The surface the binder covers, on the CRISPR-associated protein Cas4 from Thermus (possibly one domain of it), has two characters. One side is greasy, built from leucines and aromatic rings on helices and a neighboring strand. The other is polar, where loops and a helix end offer charged side chains, serines, a threonine and exposed backbone. All structures and outcomes here are computed by a prediction model, not measured, and real binding may differ.

Target sequence: AHRRAAQGAAGRGASLHGWAETYLKGLNPPLPEEEPLRKMCLSLREWWEGNGGHPLRSEEVVFHPQHLYAGRADLVARFGGRVVVVDLKTSSRVYPEHLLQVGAYALALRAEGVEVEGGLVLSLGDGLRVEEVPWEEAAEAFLGLLRVHAFLRGLTP

Starting binder, the first reference: SEKQELIEVLVLIALFLKNLEVVEAEDEDGEERPVVVIDFDALDDNRDELVEEFKEEFEEELDELEQ

In silico complex, binder last:
């Protein structure tokens, strides 16, 4: 079996994100046929349409030039006048590392000049759960762990 | 319990730190600098298994935390 594509659980996140990216670009992709992916995509679509969002960025690289970290933000969207980073998870609940990830992305986007005012994690694995991230505190916690990581790895001069 | 909460935090930190990758990239000044890449797909897809593997590996040490 091949490492990237042969494991169903290992590939579910990538399939959700790919569908979401296509959907948010306005291309109206068909819902996947396979459960639970179909239900996750449907829940995401219903949430998106119910909240009146406007996508600003989808599946885009973020980079913080001072703290020297990068990642890929699932969605940056505007809801009313508020710009929000949104992360999509296939898990049944929201875990603390999800909050740290959103904090890191929000901080990098602000360094790029995007005025992020909030963060959300959408957990889709057992119905829709939406958690608002205290992104400033999460970013601070992420930076703490980043510093420990850098020290242990010998990365900073 | 307080012990269980502590164990979950320690496991989280260990797994989080293991899933940060480092690549060499040019910064804005053209210098090669180490850049940390956040890629949690494997953690997200396999979280329960990775947590259990961590707990099994350090079972004795974790049990002593109850003492």
């Amino acid at each position: 079996a091949h490492r990237r594509a042969a494991q169903g659980a290992a590939g579910r996140g990538a399939s959700l994100h790919g569908w979401a990216e296509t959907y948010l670009k306005g291309l109206n992709p068909p819902l996947p046929e396979e459960e639970p992916l179909r239900k996750m995509c449907l829940s995401l679509r219903e949430w998106w349409e119910g909240n009146g969002g406007h996508p600003l960025r989808s599946e885009e690289v973020v980079f913080h030039p001072q703290h020297l970290y990068a990642g890929r933000a699932d969605l940056v969207a505007r809801f009313g006048g508020r710009v929000v980073v949104v992360d999509l998870k296939t898990s049944s609940r929201v875990y603390p590392e999800h909050l740290l990830q959103v904090g890191a992305y929000a901080l990098a986007l602000r360094a790029e000049g995007v005025e992020v005012e909030g963060g959300l994690v959408l957990s889709l694995g057992d119905g829709l759960r939406v958690e608002e991230v205290p992104w400033e505190e999460a970013a601070e916690a992420f930076l703490g762990l980043l510093r420990v990581h850098a020290f242990l790895r010998g990365l900073t001069p | 319990s307080e012990k269980q909460e502590l164990i979950e935090v320690l496991v989280l930190i260990a797994l989080f730190l293991k899933n940060l990758e480092v690549v060499e990239a040019e910064d804005e000044d053209g210098e090669e600098r180490p850049v940390v890449v956040i890629d949690f797909d494997a953690l997200d897809d396999n979280r329960d298994e990775l947590v259990e593997e961590f707990k099994e590996e350090f079972e004795e040490e974790l049990d002593e935390l109850e003492q």

The binder is a 67-residue minibinder: a helix, two strands, a loop and a second helix. In the starting model, Phe16 of helix 1 sits against the target's Leu100, Phe142 and Leu145, and Ile38 of strand 2 meets Tyr69, Tyr105 and Phe142. Val36 pairs backbone to backbone with Leu68 and Ala70, extending the target's strand. The loop and the start of helix 2 face the polar side: binder Asp44 pairs with target Lys89, and binder Arg47 with target Glu97.

## Candidate 1: position 47

Against the reference, arginine 47 to tyrosine likely loses on binding. Arg47 opens helix 2, where it lies against the target's Tyr95 and Glu97 and forms a salt bridge with Glu97. Tyr47 stays in the same place and adds contact with Pro96, but it carries no charge to pair with Glu97. The lost salt bridge is a plausible reason for the result. Arg47 stays.

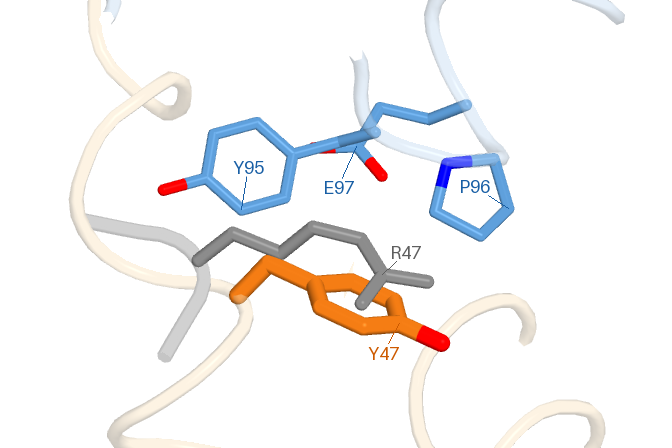
Close-up of arginine 47 to tyrosine, old side chain gray and new one orange, with target residues Tyr95, Pro96 and Glu97 in blue. Dashes in these pictures mark polar contacts in a single prediction; the description keeps to bonds found in a majority of the models.

## Candidate 2: positions 44, 46 and 47

With aspartate 44 to glutamate, asparagine 46 to tyrosine and arginine 47 to tyrosine installed, the binder is predicted to prove inferior. In the reference, Asp44 pairs with Lys89 and hydrogen-bonds to His98. Glu44 instead reaches the backbone of Ser91, and the Lys89 pairing is gone. Tyr47 again gives up the salt bridge to Glu97, while residue 46 touches nothing before or after. Binder Asp48 gains a salt bridge with target Arg93, which probably does not repay two lost charge pairs. The reference is unchanged.

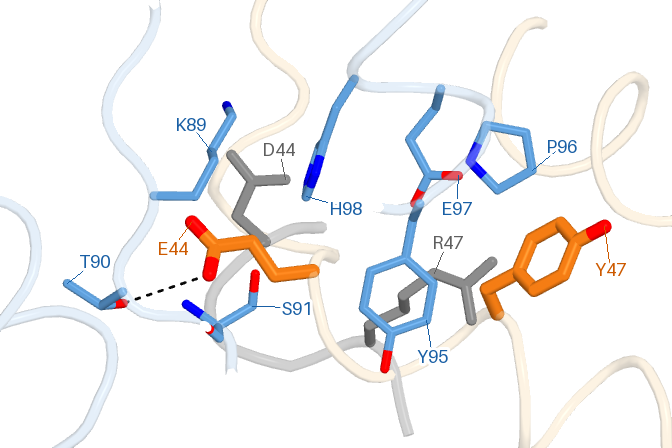
Close-up of aspartate 44 to glutamate and arginine 47 to tyrosine, with target residues Lys89, Thr90, Ser91, Tyr95, Pro96, Glu97 and His98.

## Candidate 3: position 46

Asparagine 46 to tyrosine is predicted to make binding no different. This loop residue has no lasting contact with the target as asparagine, and gains none as tyrosine. Small contacts appear elsewhere, from binder Leu15 to Glu97 and from Phe40 to Tyr105. A side chain that meets nothing would be expected to matter little, whatever its size. Asn46 is kept.

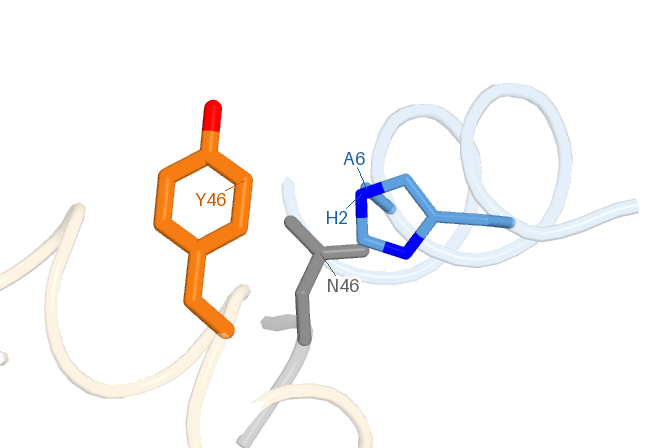
Close-up of asparagine 46 to tyrosine, with the nearby target residues His2 and Ala6.

## Candidate 4: positions 2, 34 and 47

Glutamate 2 to leucine, proline 34 to aspartate and arginine 47 to tyrosine, against this target: unfavorable, by prediction. Residue 2, near the start of helix 1, is clear of the target in both versions. On strand 2, Pro34 rests on Leu155, whereas Asp34 trades that contact for a salt bridge with Arg153. Tyr47 loses its charge pairing as it does in candidate 1, where the same replacement alone is also predicted to be worse. The other two replacements evidently do not rescue it, though their separate effects are unknown. None is carried forward.

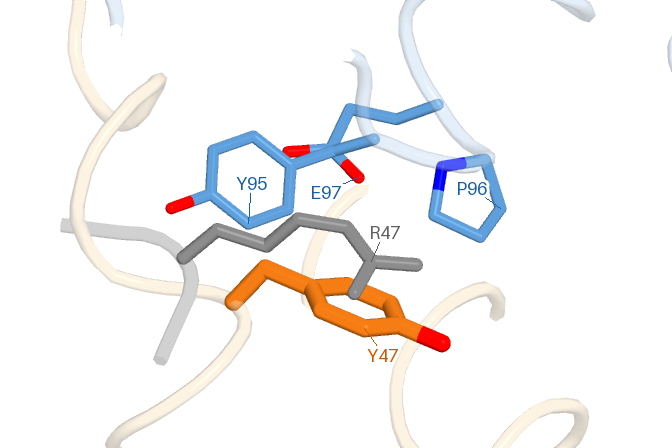
Close-up of arginine 47 to tyrosine, with target residues Tyr95, Pro96 and Glu97.

## Candidate 5: positions 35, 36 and 45

Against the reference, valine 35 to isoleucine, valine 36 to leucine and aspartate 45 to glutamate together likely lose on binding. The two strand replacements look harmless in the model: Ile35 keeps Phe63 and Tyr69, and Leu36 keeps its backbone pairing and adds His149. In the loop, Glu45 loses the contact Asp45 had with Ala10. That is the only visible loss at the three positions, too little to assign the blame. The reference stands.

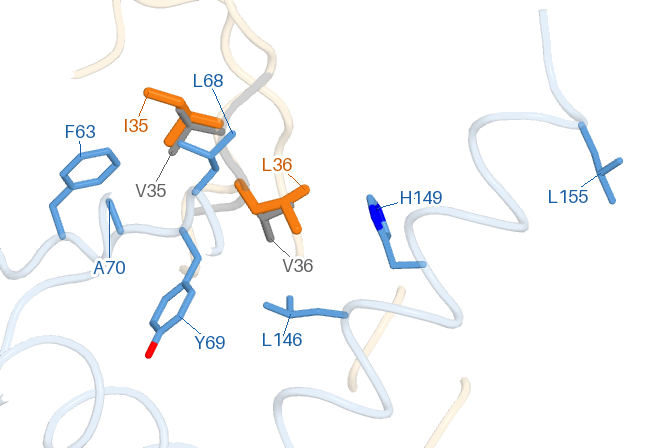
Close-up of valine 36 to leucine and valine 35 to isoleucine, with target residues Phe63, Leu68, Tyr69, Ala70, Leu146, His149 and Leu155.

## Candidate 6: positions 44, 47 and 50

With aspartate 44 to glutamate, arginine 47 to tyrosine and leucine 50 to glutamate installed, the binder is predicted to prove far superior. Glu44 leaves Lys89 and settles at Thr90, with side-chain hydrogen bonds to His17, Thr90 and the Thr90 backbone, plus one from its own backbone to Thr90. Tyr47 now hydrogen-bonds to Glu97 as well as lying against it, Tyr95 and His98. Residue 50, in helix 2, touches nothing in either version.

The first two replacements also appear in candidate 2, without these bonds, so the new network may underlie the gain. What brings it about is not isolated. All three replacements enter the new reference.

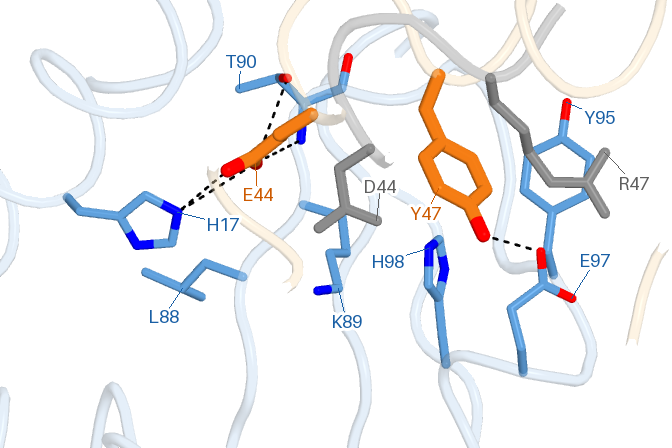
Close-up of aspartate 44 to glutamate and arginine 47 to tyrosine, with target residues His17, Leu88, Lys89, Thr90, Tyr95, Glu97 and His98.

## Candidate 7: position 44

Glutamate 44 to lysine is predicted to make binding far weaker. Lys44 keeps a hydrogen bond to His17 and the backbone bond to Thr90, and finds a salt bridge with Asp74. It loses the side-chain bonds to Thr90, and nearby Phe40 lets go of Glu97 and His98. Reversing the charge seems to cost more here than the new salt bridge returns. Glu44 remains.

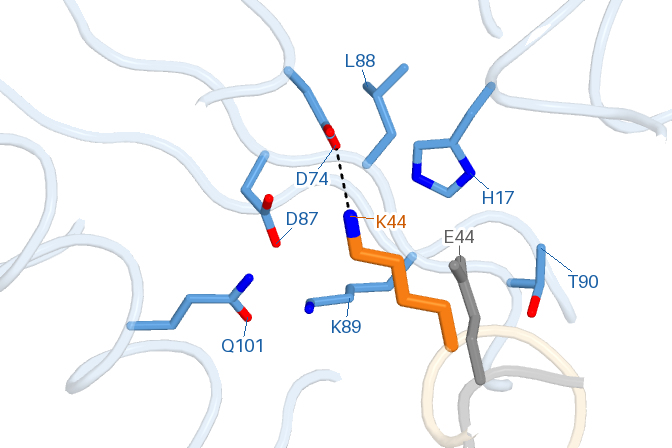
Close-up of glutamate 44 to lysine, with target residues His17, Asp74, Asp87, Leu88, Lys89, Thr90 and Gln101.

## Candidate 8: positions 12, 34 and 45

Leucine 12 to phenylalanine, proline 34 to alanine and aspartate 45 to arginine, against this target: unfavorable, by prediction. Phe12, on helix 1, reaches beyond Pro96 to Glu97, Leu100 and Leu145. Ala34 gives up Leu155. Asp45, whose side chain hydrogen-bonds to the backbone of Gly11, Arg12 and Gly13 in the reference, becomes an arginine with no lasting contact. An arginine may be poorly placed beside the target's own Arg12, but the three effects cannot be separated. The reference is kept.

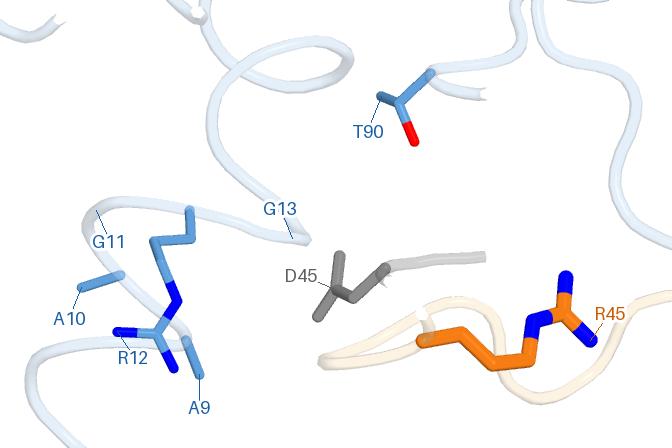
Close-up of aspartate 45 to arginine, with target residues Ala9, Ala10, Gly11, Arg12, Gly13 and Thr90.

## Candidate 9: positions 16, 44 and 51

Against the reference, phenylalanine 16 to tyrosine, glutamate 44 to asparagine and valine 51 to tryptophan likely lose on binding by a wide margin. Tyr16 keeps Phe142 and Leu145 but drops Glu97 and Leu100. Asn44 only grazes Thr90, and every hydrogen bond of Glu44 is gone. Trp51, on helix 2, holds Tyr95 and adds Pro96. The emptied site at 44 is the most visible loss, though the contacts do not prove it decisive. Nothing is carried forward.

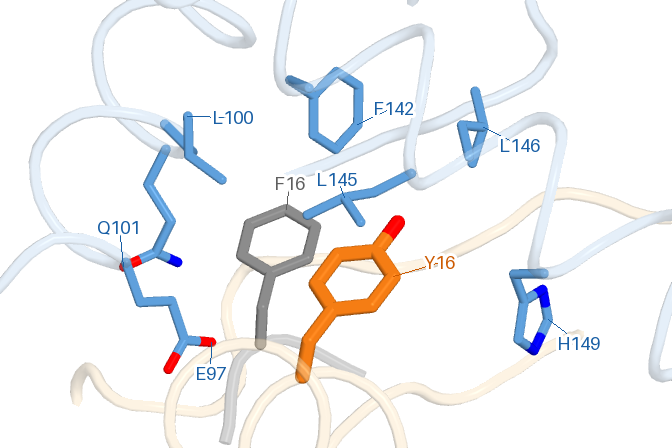
Close-up of phenylalanine 16 to tyrosine, with target residues Glu97, Leu100, Gln101, Phe142, Leu145, Leu146 and His149.

## Candidate 10: positions 44, 45 and 46

With glutamate 44 to aspartate, aspartate 45 to glutamate and asparagine 46 to aspartate installed, the binder is predicted to prove roughly equivalent. Asp44 retains side-chain bonds to Thr90 and touches Lys89, but no longer reaches His17. Glu45 loses the whole set of contacts Asp45 had, and residue 46 goes from slight contact to none. Leu43 gains a backbone hydrogen bond to His98, which may offset part of this. The reference does not change.

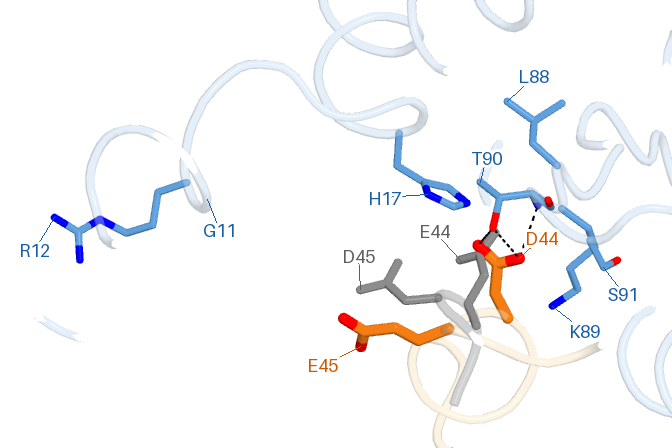
Close-up of glutamate 44 to aspartate and aspartate 45 to glutamate, with target residues Gly11, Arg12, His17, Leu88, Lys89, Thr90 and Ser91.

## Candidate 11: position 45

Aspartate 45 to glutamate is predicted to make binding weaker. Glu45 forms a salt bridge with Arg12 and still touches Ala9, but its side chain no longer bonds to the backbone of Gly11, Arg12 and Gly13. Next door, Glu44 loses its side-chain bonds to His17 and Thr90. One extra carbon in the side chain apparently trades several hydrogen bonds for a single charge pair. Asp45 stays.

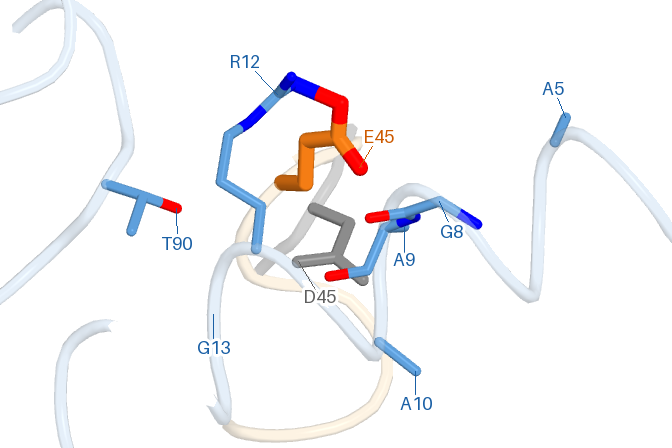
Close-up of aspartate 45 to glutamate, with target residues Ala5, Gly8, Ala9, Ala10, Arg12, Gly13 and Thr90.

## Candidate 12: position 44

Glutamate 44 to phenylalanine, against this target: strongly unfavorable, by prediction. Phe44 keeps no lasting contact, so the bonds to His17 and Thr90 all vanish. Phe40 also leaves Glu97 and His98, and binder Asp41 ends up near target Asp74 and Asp87, where like charges repel. A greasy ring cannot replace the hydrogen bonds of a carboxylate, which probably accounts for much of the drop. Glu44 is retained.

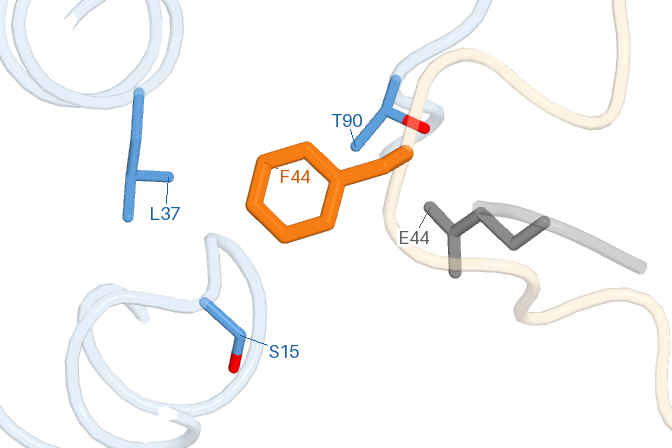
Close-up of glutamate 44 to phenylalanine, with target residues Ser15, Leu37 and Thr90.

## Candidate 13: position 44

Against the reference, glutamate 44 to aspartate likely loses on binding. Asp44 keeps the charge and the hydrogen bonds with Thr90, but the bond to His17 disappears. The shorter side chain probably falls short of that histidine. In candidate 10 the same replacement, accompanied by two others, is predicted to tie; the contacts do not settle why. The reference holds.

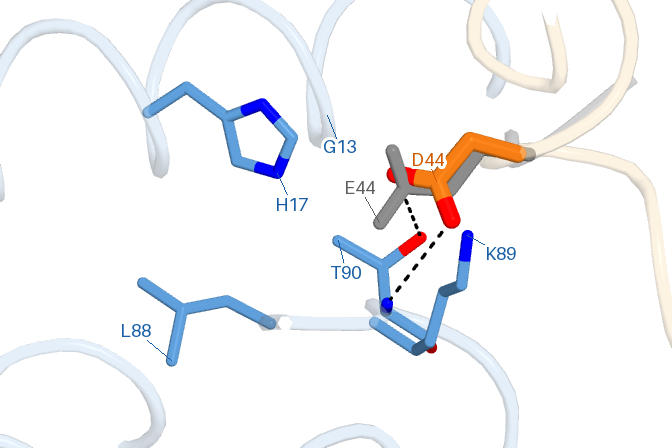
Close-up of glutamate 44 to aspartate, with target residues Gly13, His17, Leu88, Lys89 and Thr90.

## Candidate 14: positions 38, 45 and 52

With isoleucine 38 to valine, aspartate 45 to leucine and glutamate 52 to leucine installed, the binder is predicted to prove far inferior. Val38 preserves the contacts of Ile38 with Tyr69, Tyr105 and Phe142. Leu45 cannot form the side-chain hydrogen bonds of Asp45 and merely brushes His2. Residue 52 faces away from the target throughout. The whole binder also shifts in its modelled pose, and Glu44 loses His17, so the fall cannot be pinned to one position. All three replacements are dropped.

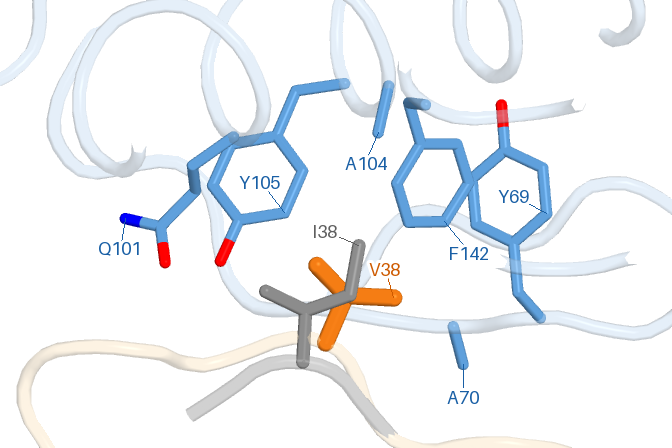
Close-up of isoleucine 38 to valine, with target residues Tyr69, Ala70, Gln101, Ala104, Tyr105 and Phe142.

## Candidate 15: positions 34, 37 and 48

Proline 34 to alanine, valine 37 to arginine and aspartate 48 to asparagine are together predicted to make binding far weaker. Ala34 gives up Leu155, and residue 37 has only slight contact with Ala70 either way. Asp48, on the first turns of helix 2, hydrogen-bonds in the reference to Ser92, its backbone and Tyr95; Asn48 holds none of these. Losing the negative charge there may matter, but the replacements are not tested apart. The reference is unaltered.

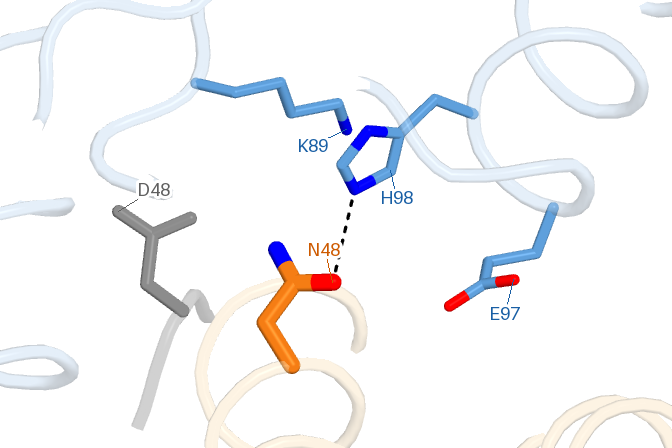
Close-up of aspartate 48 to asparagine, with target residues Lys89, Glu97 and His98.

## Candidate 16: positions 12, 38 and 52

Leucine 12 to glutamine, isoleucine 38 to tyrosine and glutamate 52 to aspartate, against this target: strongly unfavorable, by prediction. Gln12 touches Pro96 and Glu97. Tyr38 keeps its backbone pairing with Ala70, but its side chain leaves Tyr69, Tyr105 and Phe142 for Gln101. Residue 52 remains out of contact. The larger, more polar Tyr38 probably suits the greasy pocket less well, though Gln12 may share the cost. None is adopted.

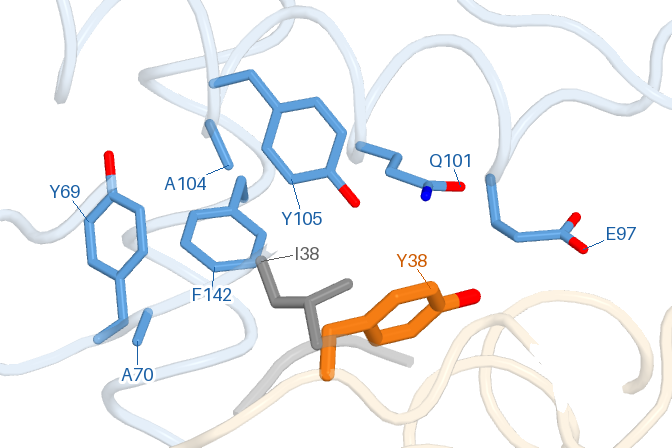
Close-up of isoleucine 38 to tyrosine, with target residues Tyr69, Ala70, Glu97, Gln101, Ala104, Tyr105 and Phe142.

## Candidate 17: position 12

Against the reference, leucine 12 to valine likely wins on binding. On helix 1, Leu12 lies against Pro96; Val12 does the same and also meets Glu97, while neighboring Ile13 gains Leu145. The smaller side chain may let the helix sit a little better, but these contact changes are too modest to explain the gain fully. Val12 joins the reference.

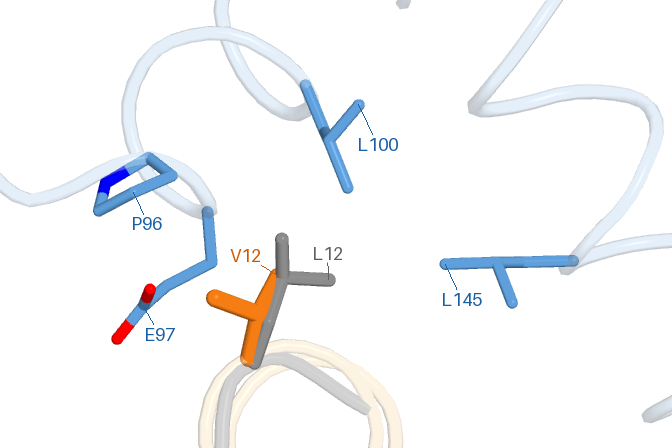
Close-up of leucine 12 to valine, with target residues Pro96, Glu97, Leu100 and Leu145.

## What this target wants from a binder

The last reference is the overall best, predicted to bind far better than the start. It carries Val12, Glu44, Tyr47 and Glu50.

Final binder: SEKQELIEVLVVIALFLKNLEVVEAEDEDGEERPVVVIDFDALEDNYDEEVEEFKEEFEEELDELEQ

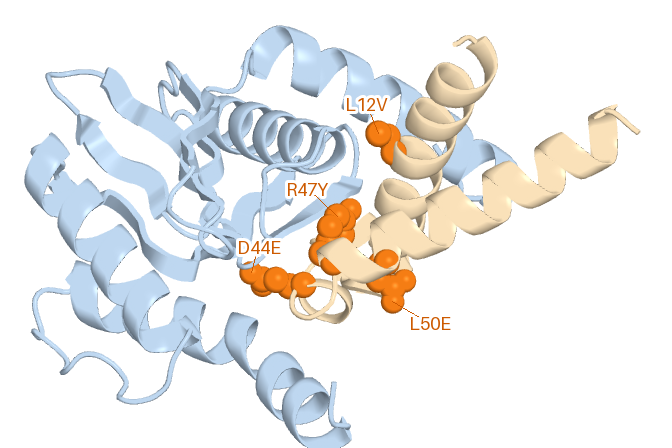
The whole final complex, target pale blue and binder pale orange, with the side chains that differ from the start shown as orange spheres.

The predictions favor a greasy face joined to a precise polar loop. On the greasy side, Phe16 and Ile38 fill the space around Leu100, Tyr105, Phe142 and Leu145. Tyrosine at either position appears only in losing combinations, so keeping both nonpolar is the cautious choice. At position 12, valine is favored over leucine; phenylalanine and glutamine fare worse only in company. Pro34 covers Leu155, and every candidate that replaces it is predicted to lose, never in isolation.

The polar loop gives the clearest lesson. Position 44 wants a negative side chain long enough to reach both His17 and Thr90. In the improved binder, aspartate, lysine and phenylalanine each lose there when tried alone, the last two heavily. Position 45 favors aspartate, which bonds to the backbone around Arg12; glutamate alone is worse, though it ties once alongside changes at 44 and 46. Asp48 serves Ser92 and Tyr95 and is best left alone, on less certain evidence.

Position 47 depends on its surroundings. Tyrosine loses alone in the starting binder, yet belongs to the combination with the largest predicted gain, where it bonds to Glu97. It is best judged together with residue 44. Positions such as 46, 50 and 52 make little or no contact, so they offer little direct grip on the target.